# Side-chain replacements in a nanobody against a phage HNH endonuclease

The target was an HNH endonuclease, or possibly one domain of it, from the tailed viruses of the class Caudoviricetes. The site consisted mainly of loops bearing prolines and aromatic residues.

Target sequence: MQEEWREIAEFPGYSVSNAGGVRNDDTGRIMARQVNGRGIVYVGVCKRGPDSLVVQHKRSVSVLVAQTFVPQPSEEFDTPIHLDGDRFNNDVTNILWRPRWFAIKYGQQFQQDGPSFNRPVQIIETEEVYESSWDAATKLGLLDREIAMSVMSRCYVWPIFQHFRLLDRK

Starting nanobody (VHH, 116 residues): EVQLVESGGGLVQAGGSLRLSCAASGSISRVIVMGWYRQAPGKQRVVVASIFSSGDTLYSNSVKGRFTISRDNAKNTVYLQMNSLKPEDTAVYYCWLQRISGPNYWGQGTQVTVSS

Structure prediction before any mutation:
Amino acid sequence: MQEEWREIAEFPGYSVSNAGGVRNDDTGRIMARQVNGRGIVYVGVCKRGPDSLVVQHKRSVSVLVAQTFVPQPSEEFDTPIHLDGDRFNNDVTNILWRPRWFAIKYGQQFQQDGPSFNRPVQIIETEEVYESSWDAATKLGLLDREIAMSVMSRCYVWPIFQHFRLLDRK
Amino acid sequence: EVQLVESGGGLVQAGGSLRLSCAASGSISRVIVMGWYRQAPGKQRVVVASIFSSGDTLYSNSVKGRFTISRDNAKNTVYLQMNSLKPEDTAVYYCWLQRISGPNYWGQGTQVTVSS
């Protein structure tokens, strides 16, 4: 996929790419990525303040990518997640919007000891197959525990509103 | 490749109604969600409403009770019924969709102008 750059609406003169680069358009400089105490990858970007003075701001790279390239289903989906759990991977294919409460749980599941089901699962409605519950969780931005609950109890998996089943017949 | 074609925009008086349509064609199997964004002049695009293939809907707070999103799965078309329109609803309205996996798709947009 070819890298695409779009202007950041809040910071005129800066662009963000679908690969997570941030560029000063006037100088061509790629802004250095920094990490804060909470592990958030950010860049420094500048804009003119109310007094016509140039003011530096810190902005999360994942938020800049998500705001520019990723649709939100509703305004409560206000927190980007990294699908693979790698906060430095700000490629657009690795970022989705989720509510903050979900994003916290999503990040926490990367501490779990293996998938709930280490065999193929299928979305019943679309027939799409994944190699494990974890494979589905990390490709679709879902909670692995909720996929397991869907298999066992026939409930929908939020926020895609789909059902999962196991495919292995051994 | 997916193509989205919006229609139904226009000029309307405050308190009036419009119905937007968005027809999807191309590689449209496994569509999970369709929806509408809007962009007022000088502002960022913001979400308006979304509808999932299950029929579940989500609305922004600014349009709840006034706007209704619906879809016709046989025609792969999503509709936005906009009632009680206000001047602050003036924007370009964009249709979008997402399949279970793959890139997001956007329409070209349709202008809605609400006069006071």
């Amino acid at each position: 996929m070819q890298e695409e750059w779009r202007e950041i609406a809040e910071f005129p003169g800066y662009s963000v790419s679908n690969a997570g680069g941030v560029r000063n358009d006037d100088t061509g400089r790629i802004m250095a990525r920094q990490v804060n105490g909470r592990g958030i990858v950010y860049v420094g970007v500048c804009k003119r303040g109310p007094d016509s003075l140039v003011v530096q701001h810190k902005r999360s790279v994942s938020v800049l990518v998500a705001q520019t390239f990723v649709p939100q289903p509703s305004e409560e989906f206000d927190t980007p997640i990294h699908l693979d759990g790698d906060r430095f991977n700000n490629d657009v294919t690795n970022i989705l919007w989720r509510p903050r409460w979900f994003a916290i749980k999503y990040g926490q599941q990367f501490q779990q000891d293996g998938p709930s089901f280490n065999r193929p699962v299928q979305i019943i409605e679309t027939e799409e197959v994944y190699e494990s519950s974890w494979d589905a969780a990390t490709k679709l931005g879902l909670l692995d525990r909720e996929i397991a609950m869907s298999v066992m109890s026939r409930c929908y998996v939020w926020p895609i509103f789909q059902h999962f089943r196991l495919l292995d017949r051994k | 490749e997916v193509q989205l074609v919006e229609s139904g925009g226009g000029l309307v008086q405050a308190g009036g109604s419009l119905r937007l349509s968005c027809a999807a064609s191309g590689s449209i199997s496994r569509v999970i969600v369709m929806g509408w964004y809007r962009q007022a002049p000088g502002k960022q695009r913001v979400v308006v409403a979304s509808i999932f293939s299950s029929g579940d809907t989500l609305y922004s707070n600014s349009v709840k009770g006034r706007f209704t999103i619906s879809r016709d799965n046989a025609k792969n078309t999503v509709y936005l019924q906009m009632n009680s329109l206000k001047p602050e609803d003036t924007a370009v309205y964009y249709c979008w969709l997402q399949r279970i996996s793959g890139p997001n798709y956007w329409g070209q947009g349709t202008q809605v102008t609400v006069s006071s």

Residues were numbered sequentially along each chain, without an antibody numbering scheme. All structures were predicted and all outcomes computed from their interfaces, so nothing described here was measured.

In the starting model, the binder's Y37, V47, S50, L58, W96, N104 and W106 lay along the target loop running from P71 to F77. CDR2 met a second target loop at F161 and Q162, while CDR1 reached target T126 and E128, and CDR3 reached target I123 and L140. Each round was built on the best design so far and compared with it.

## Round 1: F52I

The CDR2 replacement F52I scored far below the starting design. Binder F52 had rested against target F161, and the variant could not be placed on the target with confidence. Isoleucine is also hydrophobic, so the loss suggested a need for the reach or flat face of the ring.

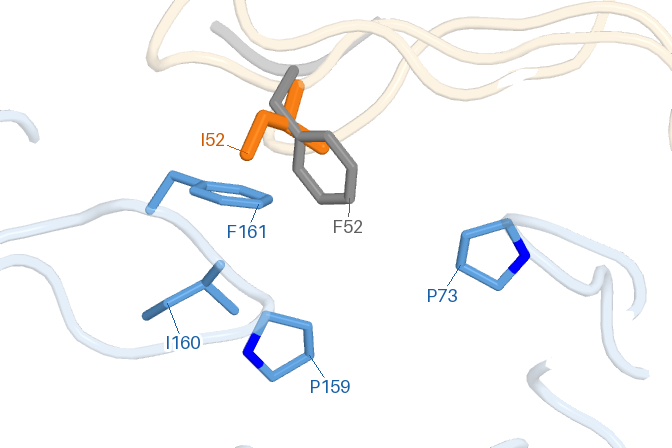
F52I, overlaid on the earlier pose near target P73, P159, I160 and F161, with the old side chain gray, the new one orange and target residues blue. In every panel, a dashed line is a polar contact in that particular model; some don't hold up in repeat predictions, and the text doesn't count them.

## Round 2: R30L + S50G + F52I

Together, R30L + S50G + F52I were predicted to impair binding severely. They removed binder R30's salt bridge to target E128, the serine side chain at a position hydrogen-bonded to the backbone of target P73, and the ring beside target F161. No reliable pose emerged. Because F52I had been very damaging alone, the cost of the other two remained unknown.

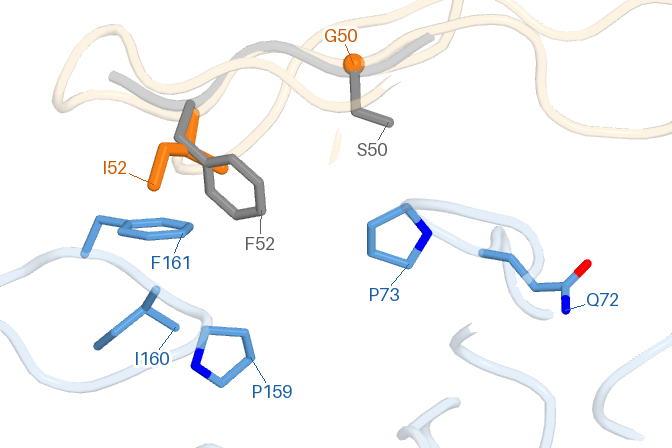
F52I and S50G, overlaid on the earlier pose beside target Q72, P73 and P159 to F161.

## Round 3: L58I

Predicted affinity fell with L58I in CDR2. The leucine had lain across target P73, S74 and F77, whereas the variant's placement was uncertain. Isoleucine has the same atoms but branches closer to the backbone, a shape that may have fitted this loop less well.

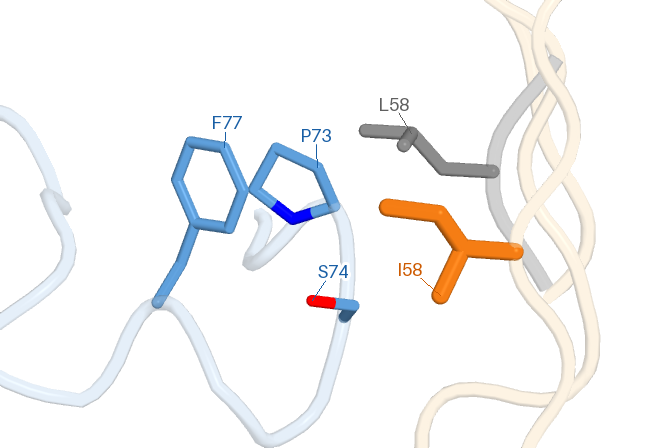
L58I beside target P73, S74 and F77.

## Round 4: I32Y + S54F + I100Y

I32Y + S54F + I100Y, one replacement in each CDR, was predicted to be highly damaging. Binder I32 had grazed target I160 and Q162, S54 had met target F161, and I100 had leaned on target I123 and L140. Three added rings may have crowded the interface, although the model was too uncertain to locate them.

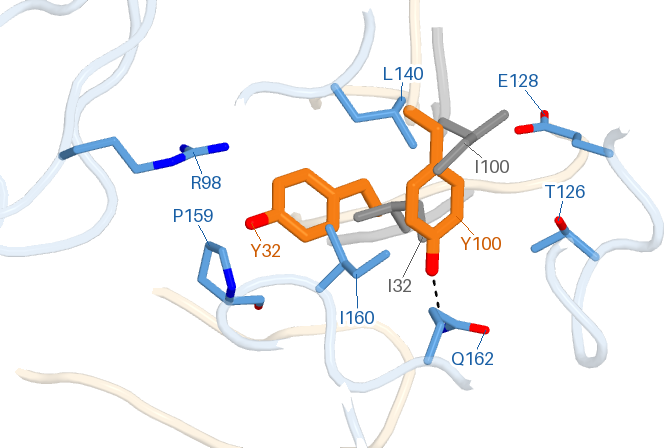
I100Y and I32Y among target residues including T126, E128, L140, I160 and Q162.

## Round 5: D56T + L58G + Q98R

The variant D56T + L58G + Q98R scored below the starting design. Binder T56 kept the contact with target F161, binder R98 engaged target L96 more fully than the glutamine had, and binder F52 gained target P159. G58, however, only brushed target P73 and S74 and no longer reached F77. That lost packing was a plausible cause, though L58G was not tested alone.

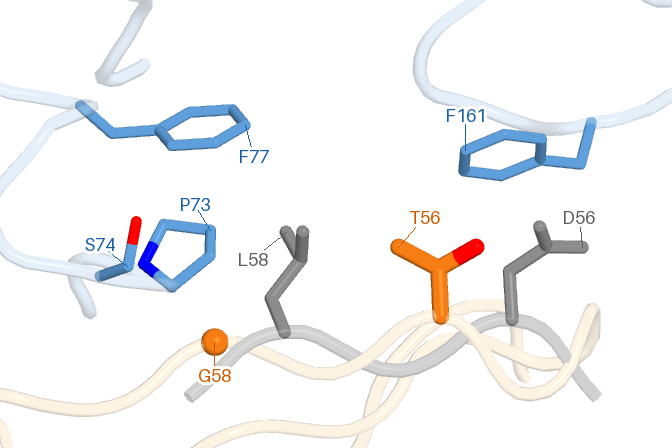
L58G and D56T with target P73, S74, F77 and F161.

## Round 6: S54D

With S54D in CDR2, predicted affinity fell sharply. The serine had sat against target F161, and the aspartate variant had no dependable pose. A larger, charged group is costly to strip of water and probably suited this largely nonpolar spot poorly.

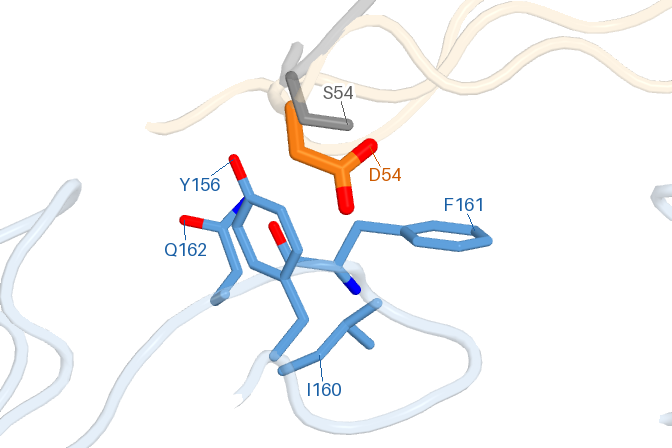
S54D, overlaid on the earlier pose near target Y156, I160, F161 and Q162.

## Round 7: R30L + I32V + S54T

R30L + I32V + S54T was predicted to impair binding. Binder L30 still touched target T126 but could not form the salt bridge to E128. V32 stayed at the fringe of target I160 and Q162, and T54 met target Y156 as well as F161. Elsewhere, binder I100 gained target T126, and binder R45 came near the like charge of target R6. Poorer electrostatics or extra bulk at position 54 may have outweighed the added packing.

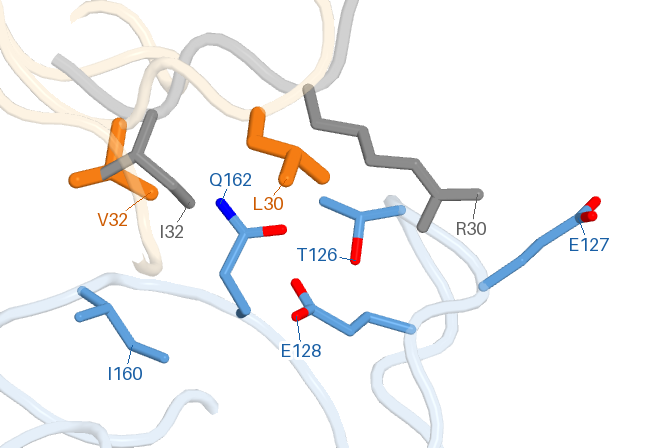
R30L and I32V with target T126 to E128, I160 and Q162.

## Round 8: F52L + D56W + N104L

The combination F52L + D56W + N104L scored far below the starting design. Binder F52 and D56 had both contacted target F161, and N104 had contacted target P71, but the new side chains could not be positioned reliably. The result echoed the earlier loss of the F52 ring, though the bulky tryptophan or L104 could also have contributed.

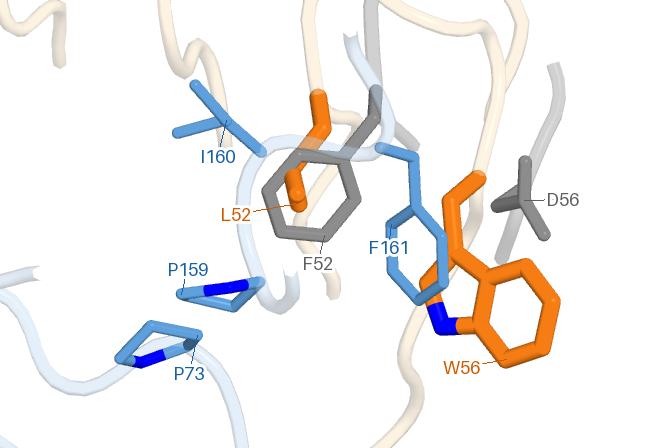
F52L and D56W beside target P73, P159, I160 and F161.

## Round 9: I100T

I100T in CDR3 was predicted to be tolerated, scoring about level with the starting design, and was not kept. The isoleucine's nonpolar contacts with target I123 and L140 gave way to packing and a hydrogen bond between the threonine and target E128. This position apparently bordered both greasy and charged surface, so one kind of interaction could stand in for the other.

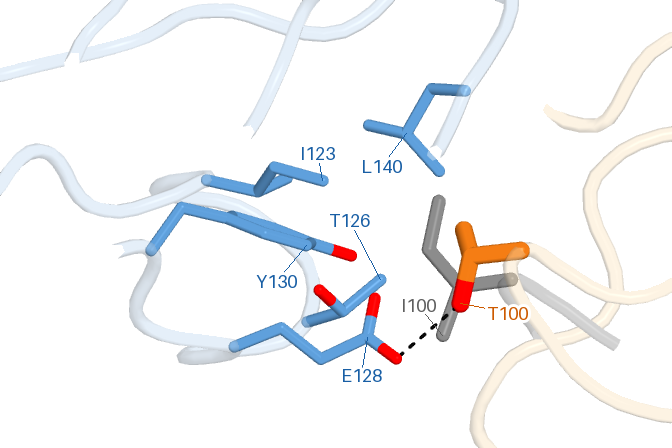
I100T among target I123, T126, E128, Y130 and L140.

## Round 10: L58N

Predicted affinity was essentially unchanged by L58N, and the starting design remained the best design so far. Of the leucine's target partners P73, S74 and F77, the asparagine retained only S74. Binder F52, W96 and I100 gained contacts with target F77, Q72 and Q162, respectively. Meanwhile, binder S50 and D56 lost their packing on target P73 and F161, and binder S53 lost its hydrogen bond to target Q162. These shifts may have cancelled out. Asparagine also branches at the same carbon as leucine, which could explain why it fared better than isoleucine.

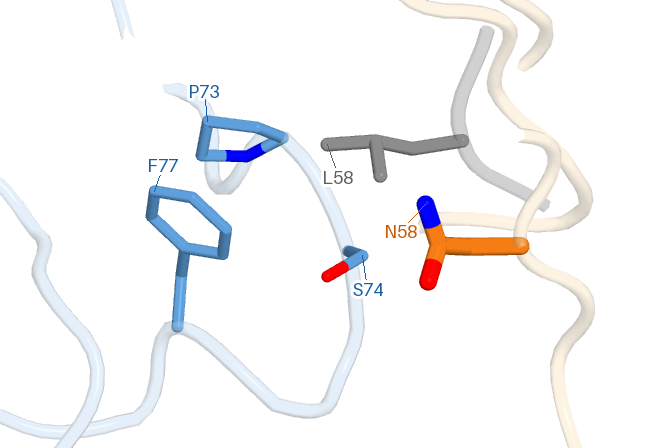
L58N beside target P73, S74 and F77.

## Round 11: N104A

N104A in CDR3 was predicted to improve binding, and the variant became the best design so far. Like the asparagine, the alanine rested on target P71. Binder S54 gained a contact with target Y156, while binder Y37 lost its packing against target Q72. A methyl group may have suited the nonpolar proline ring better than an amide, which needs hydrogen-bond partners when shielded from water.

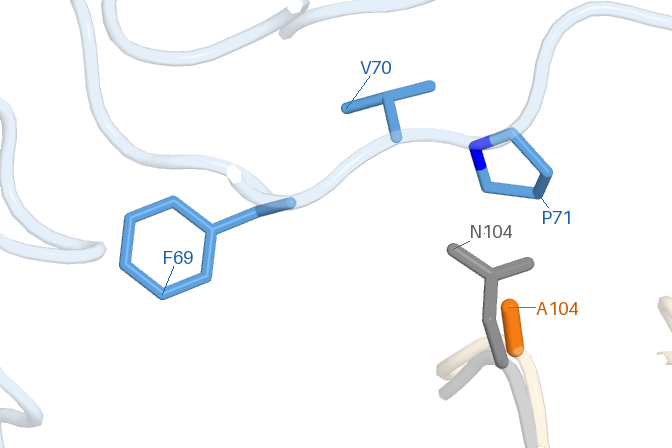
N104A next to target F69, V70 and P71.

## Round 12: S53N + L58I + I100R

Added to the N104A design, S53N + L58I + I100R was predicted to be severely damaging. Binder S53 had hydrogen-bonded to target Q162, L58 had covered target P73, S74 and F77, and I100 had faced nonpolar surface at target I123. The variant yielded no trustworthy pose. L58I had already been unfavorable alone, and the longer side chains at 53 and 100 may have added to the cost.

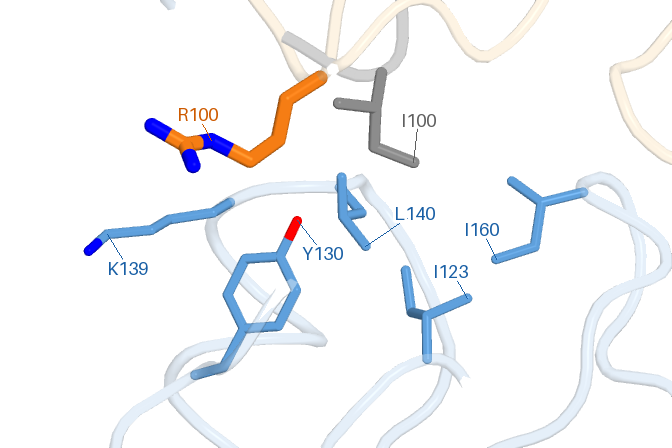
I100R with target I123, Y130, K139, L140 and I160.

## Round 13: R30N + I32L + D56N

R30N + I32L + D56N scored above the N104A design, and all three were carried forward. Binder N30 exchanged the salt bridge to target E128 for a hydrogen bond and also touched target T126. L32 kept target I160 but let go of Q162, and N56 stayed against target F161. Binder W96 picked up packing on target P73, while binder S54 lost target Y156. Removing a negative charge beside the F161 ring may have helped, but no variant separated the three effects.

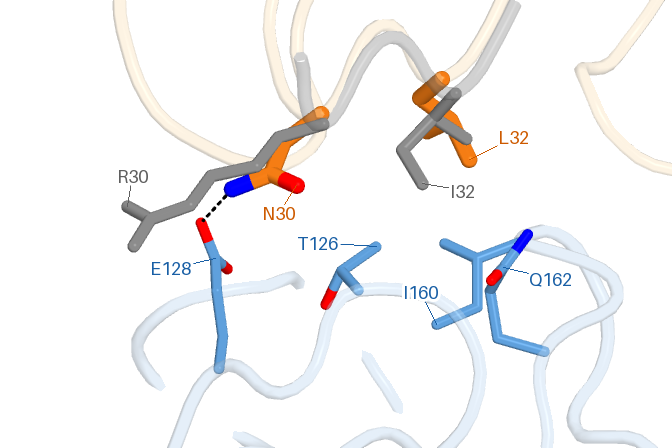
I32L and R30N near target T126, E128, I160 and Q162.

## Round 14: S54G + I100V + S101G

Predicted affinity rose with S54G + I100V + S101G, giving a new best design so far. Where binder S54 had leaned on target F161, G54 formed a backbone-to-backbone hydrogen bond with target I160, and nearby N56 gained a hydrogen bond to the backbone of target P159. Losing the side chain may have let CDR2 approach this loop more closely.

In CDR3, position 100 moved from target I123 to K139 and L140, and position 101 traded glancing contacts with target E128 and L140 for one with T93. Binder F52 gained target F77, L32 shifted from target I160 to L96, and N30 lost both target T126 and E128. With so broad a rearrangement, the gain could not be assigned to one replacement.

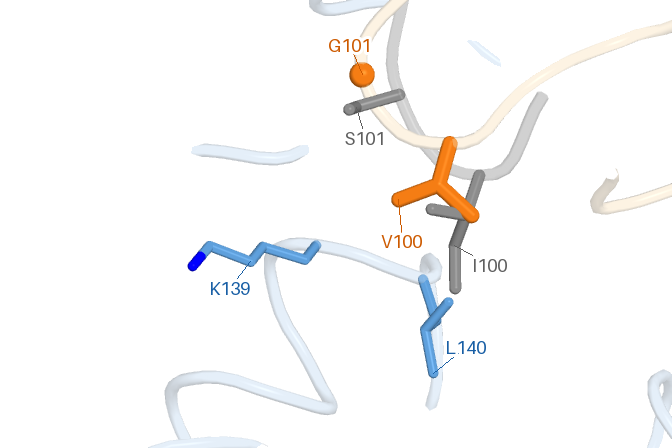
I100V and S101G near target K139 and L140, with the previous binder overlaid on the new pose.

## Round 15: G54F

G54F scored far below the best design so far. The phenylalanine found contacts with target E125, T126 and Q162, but the glycine's backbone hydrogen bond to target I160 disappeared. So did binder S53's hydrogen bond to target Q162 and the packing of binder L32 and F52 on target L96 and F77, although binder Q44 gained target A9. The ring seemed to have pushed CDR2 out of its close fit.

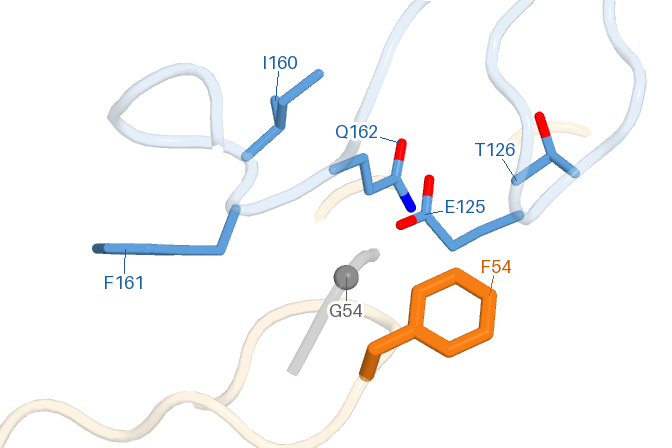
G54F among target E125, T126 and I160 to Q162.

## Round 16: F52R

F52R was predicted to impair binding greatly. By this stage, binder F52 sat among target P73, F77, P159 and I160, bridging the two loops. The arginine variant had no well-defined pose. Arginine offers ample length, but its charged tip was probably a poor substitute for a ring in this hydrophobic cluster.

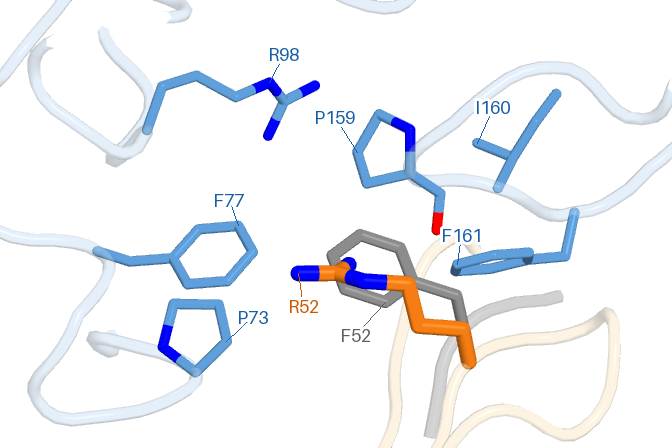
F52R with target residues including P73, F77, P159 and I160.

## Round 17: G101D

G101D in CDR3 scored on a par with the best design so far and was not adopted. The glycine had only skimmed target T93, and the aspartate made similarly slight contact with target K139, without a salt bridge. Elsewhere, binder N61 regained a backbone hydrogen bond to target E75. Position 101 appeared too peripheral for the added charge to matter much.

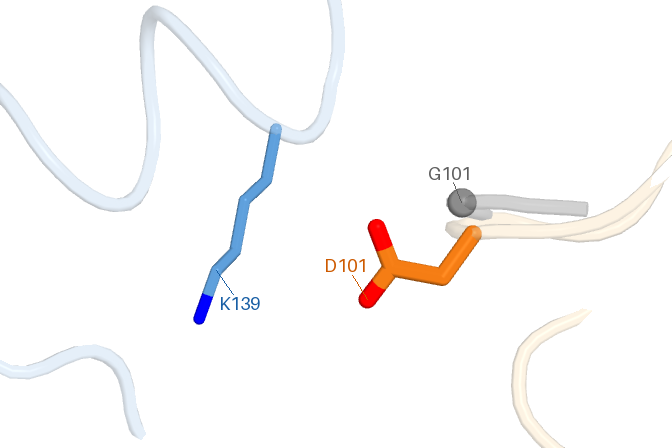
G101D beside target K139.

## The resulting design

The best design overall came from round 14 and scored far above the start, with a confidently predicted interface. It carried R30N + I32L + S54G + D56N + I100V + S101G + N104A.

Final sequence: EVQLVESGGGLVQAGGSLRLSCAASGSISNVLVMGWYRQAPGKQRVVVASIFSGGNTLYSNSVKGRFTISRDNAKNTVYLQMNSLKPEDTAVYYCWLQRVGGPAYWGQGTQVTVSS

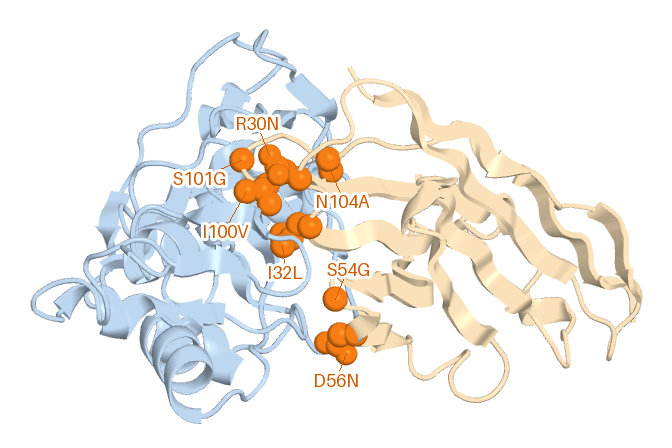
The whole final complex, with the target pale blue, the binder pale orange and side chains that differ from the start as orange spheres.

## What the predictions favored

The predictions favored a binder that held both target loops. Binder Y37, V47, S50, L58, W96, A104 and W106 lined the target's P71 to F77 loop, with Y37 and S50 hydrogen-bonding to its backbone. Alanine was preferred over asparagine at 104, the only gain traced to a single replacement. Position 58 accepted leucine or asparagine, and position 52, between the loops, called for phenylalanine over every alternative tried.

Against target P159 to Q162, the favored CDR2 was compact and uncharged, with S53, G54 and N56 all making hydrogen bonds. Around the edge, binder L32 and Q98 covered target L96, and a modest side chain at 100 suited the surface near target L140. Position 101 accepted glycine or aspartate, and the salt bridge from position 30 was dispensable.

The predictions argued against replacing binder F52, putting aspartate or a ring at 54, and using isoleucine at 58. Large side chains at 32, 56 and 100 were also suspect, though they were tested only in combinations. Overall, the models favored close backbone pairing and well-fitted nonpolar contacts over added bulk.